# Shaping a minibinder against Cas2

The target is the CRISPR-associated endoribonuclease Cas2 from Actinomycetes, and the binder is a 93-residue miniprotein.

Target sequence: MALTIVAAYDVSDDSRRARLAALLQTCGDRIQLSVFVLTLGDDELDELQARALSIIDPEEDSLYLFRQCGGCWEAARCIGQAYPPTQEYFWAVL

Starting design: RNYYRYFREYSAEYFREAFREFNRIAYEHVDYQSERDVDRIQEVFFEGAVSMSKEGVAELLERFEEALERRSSDGLSVEEVIRILRRAIREIQ

Backbone model:
Amino acid sequence: MALTIVAAYDVSDDSRRARLAALLQTCGDRIQLSVFVLTLGDDELDELQARALSIIDPEEDSLYLFRQCGGCWEAARCIGQAYPPTQEYFWAVL
Amino acid sequence: RNYYRYFREYSAEYFREAFREFNRIAYEHVDYQSERDVDRIQEVFFEGAVSMSKEGVAELLERFEEALERRSSDGLSVEEVIRILRRAIREIQ
Repeated sequence: MALTIVAAYDVSDDSRRARLAALLQTCGDRIQLSVFVLTLGDDELDELQARALSIIDPEEDSLYLFRQCGGCWEAARCIGQAYPPTQEYFWAVL
Repeated sequence: RNYYRYFREYSAEYFREAFREFNRIAYEHVDYQSERDVDRIQEVFFEGAVSMSKEGVAELLERFEEALERRSSDGLSVEEVIRILRRAIREIQ
């Protein structure tokens, strides 16, 4: 069963931040500079968490993984350049 | 970033799947030093893929993965990965 996860991080080191961003892009889409929406199964979430733990510095960095219920996620409000999280035009425009 | 402008003739779903596949392949092989490195590799992918058919993109991903697997598993520099990716793009075009 696929989960919707909002991942938000604060990582100051360029290399660790790049590795984390690259990891999150394997299963999700960037929606803000340090925020991704992930779609993955329960087992994939456990693996992602383990890989993220090996990347971050627990004394300097933070990563939040917020699991979203479907109805709550679908009710999201989008303001400005934000767009609905489930639509195909969801992809950023250069 | 405005990826939609480059790929509006593809469905967003198709592009999302191809882009995630590309990111999975790169993640396993690239020694990232900064987010600029992530952006640089992705930019090269988009520049090549925008002119390709679905079949062309699928072939690009296959060639890219095969070329990376022939290299060391110790992580490749961004410059080496870009060189490999550009070669694969030329072979398709």

The starting design lays helix 1 across the target, from W91 in the target's tail to its helix around A22. A loop and helix 2 continue along that target helix, while the binder's N-terminus rests on the tail. Every structure and outcome here is computed, and none has been confirmed by experiment.

Each design adds substitutions to the best so far, the incumbent, and is compared with it. Residues are the binder's unless marked as the target's.

## The two helices and their flanking loops

In helix 1, R20 lies against target C27 and G28 and forms a salt bridge with target D29. In helix 2, V38 touches target A18. Would R20G/V38L tighten or loosen the grip?

Prediction: loosen it. L38 reaches target A21 and A22, but G20 holds no lasting contact. Losing the salt bridge and placing flexible glycine in a helix may both cost something.

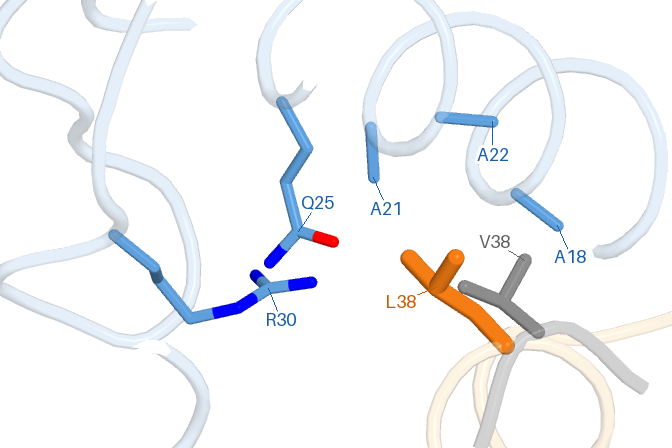
V38L near target A18, A21 and A22, with the old side chain gray, the new one orange and target residues blue. Dashes in these pictures mark polar contacts in a single prediction; the text counts only contacts that most of the models share.

Y32 rests on target A22 and has a backbone hydrogen bond to target S15. E35 pairs with target R17 and R30. Is Y32F/E35D the better binder?

Prediction: no, it is worse. F32 keeps its contacts and adds target A18. The shorter D35 holds target R17 but not R30, and R24 loses its hydrogen bond to target T26. Neither substitution can be blamed individually.

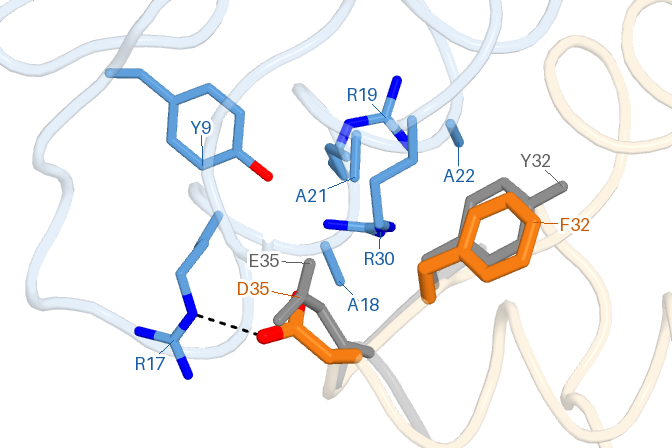
Y32F and E35D near target R17, A22 and R30.

Y3 lies on target A92 and L94, Y4 grazes the same tail, and Y32 covers target A22. Is Y3R/Y4F/Y32S worth making for tighter binding?

Prediction: no, it looks far worse. No reliable binding arrangement emerges, perhaps because aromatic packing disappears in two separate places.

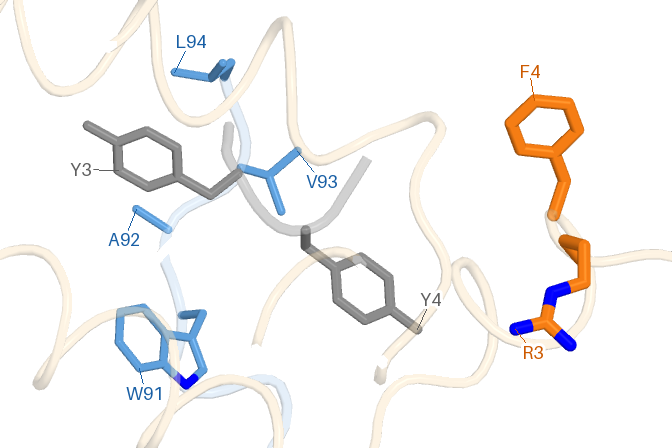
Y3R and Y4F, overlaid on the earlier pose, near target W91, A92 and L94.

## The face of helix 1

Y6 has no lasting target contact, A12 meets target E88 and W91, and N23 hydrogen-bonds to the backbone of target Q25. Which binds more tightly, Y6F/A12V/N23W or the incumbent?

Prediction: the variant, which becomes the incumbent. W23 spreads over target A22, Q25 and T26, V12 settles on target F90, and F6 stays clear. Burying more surface plausibly outweighs the lost hydrogen bonds, though the credit belongs to the set.

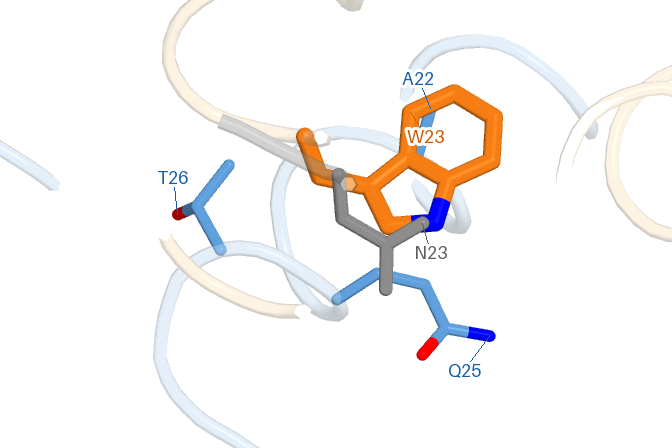
N23W beside target A22, Q25 and T26.

R20 now spans target T26 to D29, while V30 and Q42 only brush target R19 and Q25, respectively. How does R20S/V30D/Q42H alter the interaction?

Prediction: it is greatly diminished, with no dependable placement. Serine, like glycine, cannot replace arginine's reach or charge, which may explain part of the drop.

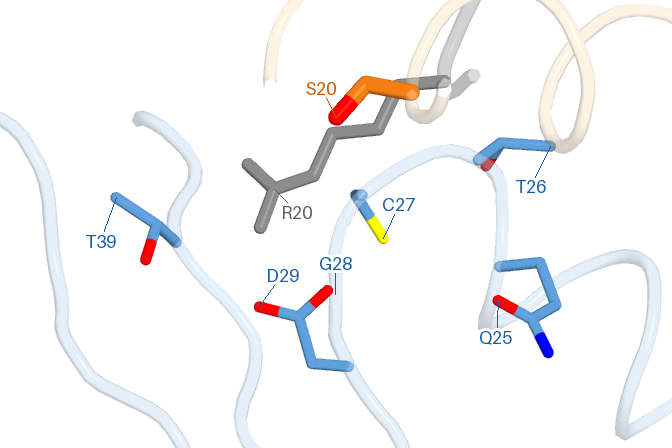
R20S, overlaid on the earlier pose, near target T26, G28 and D29.

## Around the loop between the helices

Y27 sits on target A22 and L23 and hydrogen-bonds to target R51. Y32 covers target A18, R19 and A22, and Q42 skims target Q25. Would Y27F/Y32L/Q42K strengthen or weaken the hold?

Prediction: weaken it greatly. F27 still packs but lacks the hydroxyl for target R51, L32 makes only glancing contact, and K42 finds no partner. E35 also loses its salt bridge to target R17. This patch seems to suit a broad ring at position 32.

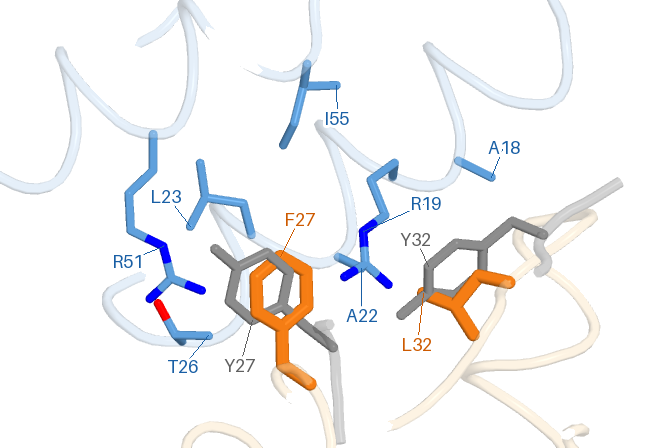
Y27F and Y32L near target R19, A22, L23 and R51.

E28 pairs with target R51, E35 pairs with target R17 and R30, and V30 grazes target R19. Does E28S/V30R/E35A make a better binder?

Prediction: no, a much worse one, without a trustworthy pose. Removing two acids and adding a base probably clashes with this arginine-rich surface.

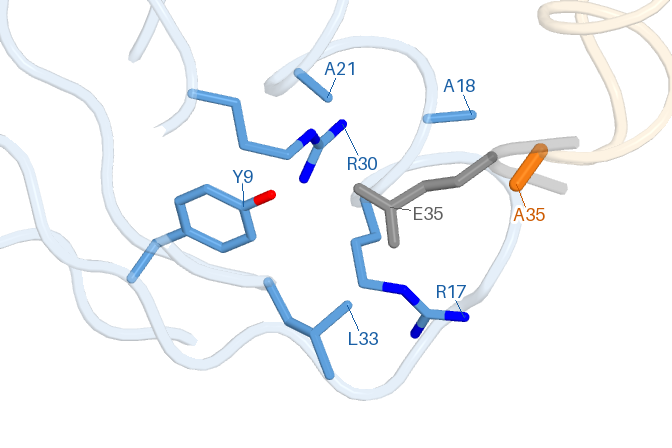
E35A near target Y9, R17 and R30.

Y27 still hydrogen-bonds to target R51, and Q33 lightly touches target D14 and S15. Is Y27F/Q33F worth synthesizing?

Prediction: no, it probably binds far worse, and its placement is uncertain. Both designs carrying Y27F fare badly, hinting that the hydroxyl matters, but neither tests it alone.

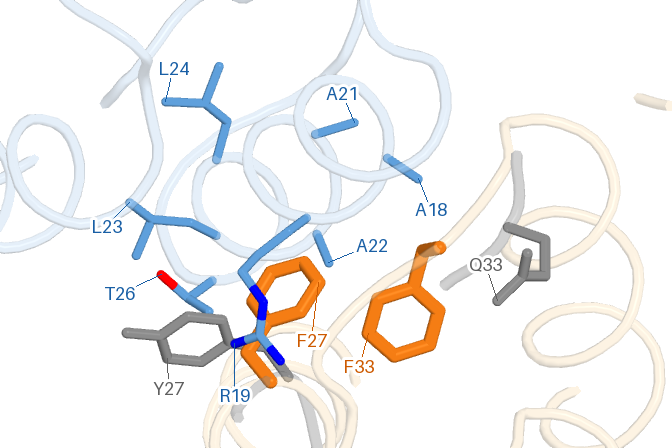
Y27F and Q33F, overlaid on the earlier pose, near target R19, A22 and L23.

## Along the target's helix and tail

V12 rests on target F90, W23 covers target A22, Q25 and T26, and R24 hydrogen-bonds to the backbone of target T26. Which holds more tightly, V12A/W23F/R24F or the incumbent?

Prediction: the incumbent, by a wide margin. A12 trades target F90 for E88, F23 meets the same residues with a smaller ring, and F24 packs without a hydrogen bond. Several modest losses may be adding up.

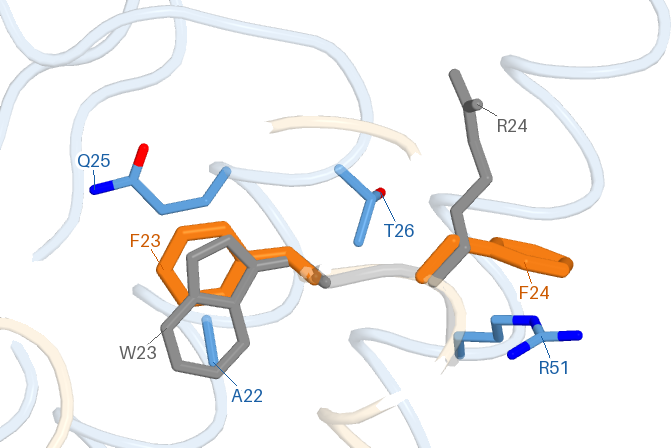
W23F and R24F beside target A22, Q25 and T26.

E35 pairs with target R17 and R30 and hydrogen-bonds to target Y9, while Q42 hardly reaches target Q25. What does E35D/Q42N do to the interaction?

Prediction: it enhances it, and this design becomes the incumbent. D35 keeps only target R17, but N42 hydrogen-bonds to target Q25. F19 also meets that glutamine, and V12 and R16 gain contact with target Y89. Since E35D earlier appeared in a weaker design, the gain may come from N42 or from the changed context.

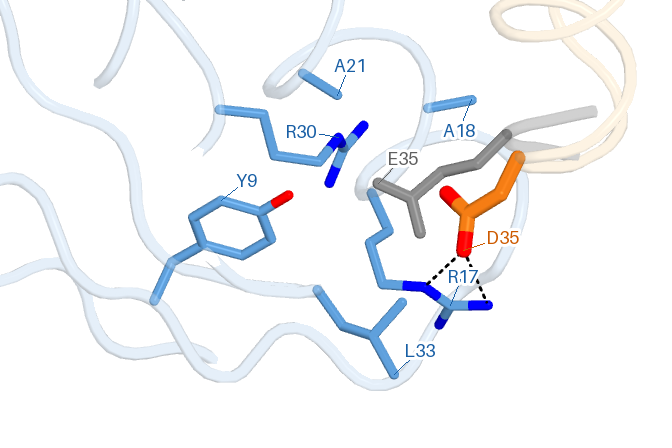
E35D near target Y9, R17 and R30.

R16 pairs with target D29, hydrogen-bonds to the backbone of target Y89 and lies on target F90. V38 touches target A18, and E43 touches target L94. Would R16E/V38A/E43A tighten or loosen the grip?

Prediction: loosen it sharply, leaving no convincing complex. An acid facing target D29 is a likely cause, alongside trimmed packing.

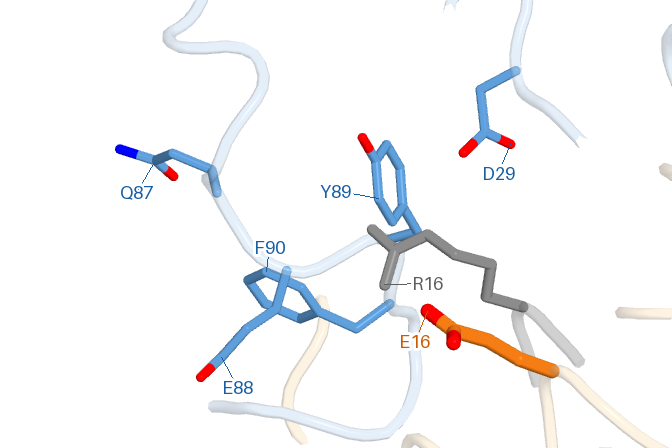
R16E near target D29, Y89 and F90.

W23 lies across target A22, Q25 and T26, and Q33 skims target D14 and S15. Is W23N/Q33S the stronger binder?

Prediction: no, it is weaker. N23 hydrogen-bonds to target Q25 and S33 to the backbone of target S15, but position 23 leaves target A22, and V12 leaves target F90. The new polar contacts apparently cannot replace the lost packing.

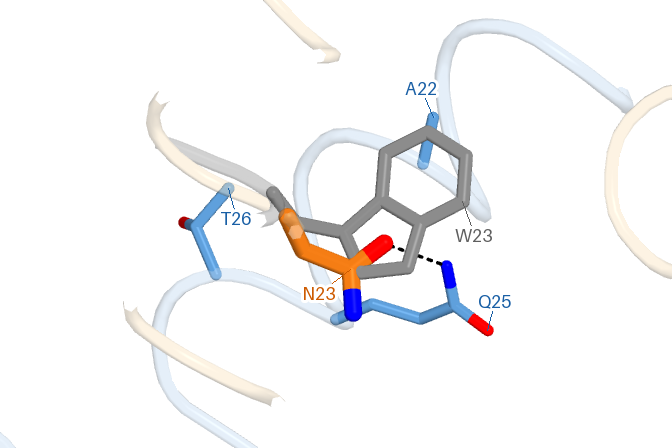
W23N beside target A22, Q25 and T26.

S11 makes no persistent contact, while R24 hydrogen-bonds to target T26. Does S11A/R24P merit synthesis?

Prediction: no, binding looks far worse, with no credible pose. Proline removes the arginine's hydrogen bond and probably distorts helix 1.

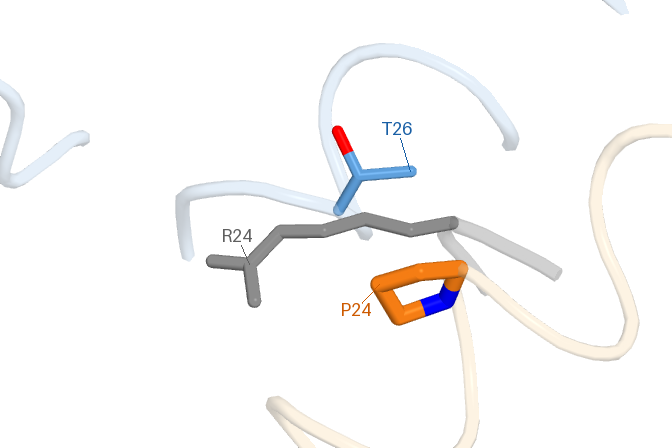
R24P beside target T26.

## The target's strand and C-terminal loop

R16 links target D29 with target Y89 and F90, and S34 just brushes target D14 and A18. Which binds more tightly, R16E/S34L or the incumbent?

Prediction: the incumbent, by far. E16 sits close to the like charge of target D29, the binder shifts, and V12 loses target F90. L34 remains marginal, so repulsion is the likelier explanation.

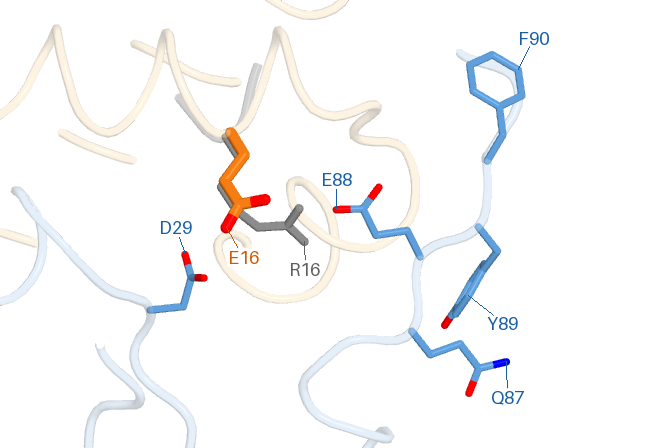
R16E near target D29, Q87, Y89 and F90.

N2 lies on target W91, and D35 pairs with target R17. How does N2F/D35H change the interaction?

Prediction: it diminishes it. F2 gains a backbone hydrogen bond with target A92 and touches target L94, while H35 gives up the salt bridge and meets target D14. D39 pairs with target R30, but that apparently does not compensate.

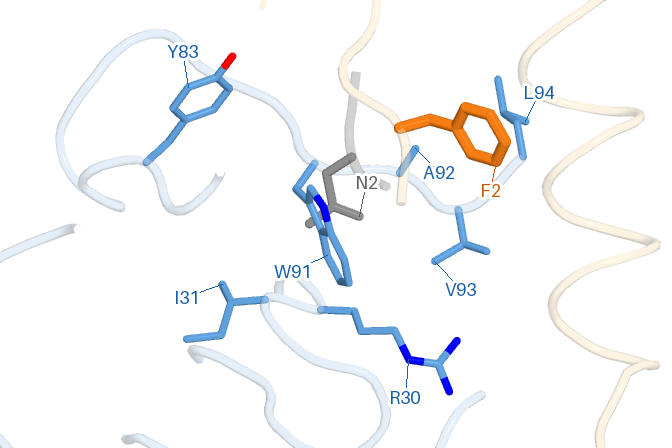
N2F near target W91, A92 and L94.

R20 spans target T26 to D29, and F46 nestles against target F90 and A92. Would R20Q/F46Y firm up or relax the hold?

Prediction: relax it greatly. Q20 keeps target T26 and C27 but loses the salt bridge, Y46 has no stable contact, and the binder moves. The missing charge and a hydroxyl in a nonpolar patch could both contribute.

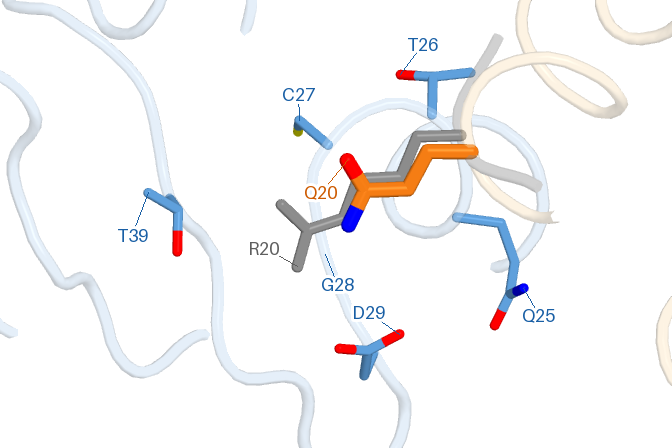
R20Q near target T26, C27 and D29.

## What this surface wants

The best design carries Y6F/A12V/N23W/E35D/Q42N. It is predicted to bind far better than the starting design, with a confidently modelled interface.

Final design: RNYYRFFREYSVEYFREAFREFWRIAYEHVDYQSDRDVDRINEVFFEGAVSMSKEGVAELLERFEEALERRSSDGLSVEEVIRILRRAIREIQ

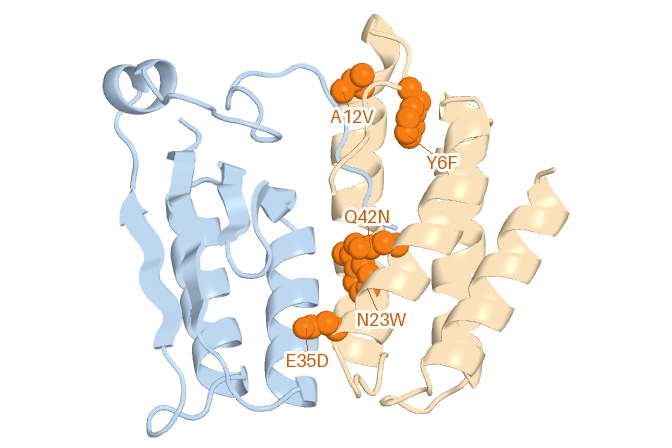
The final complex, with the target pale blue, the binder pale orange and side chains that differ from the start as orange spheres.

Substitutions always came in groups, so preferences at single positions are inferences. The predictions favor arginines at binder positions 16 and 20, facing target D29, and at 24, bonding to the backbone of target T26. They favor acids at 28 and 35, opposite target R51 and R17, with either aspartate or glutamate workable at 35.

Between these charges, the preferred packing comes from W23, Y27 and Y32 around target A22, and from V12 and F46 against target F90. A short amide at 42 appears to suit target Q25.

The predictions argue against an acid at 16, removing the charge at 20 or 35, shrinking the rings at 23 or 32, dropping the hydroxyl at 27, and putting proline into helix 1.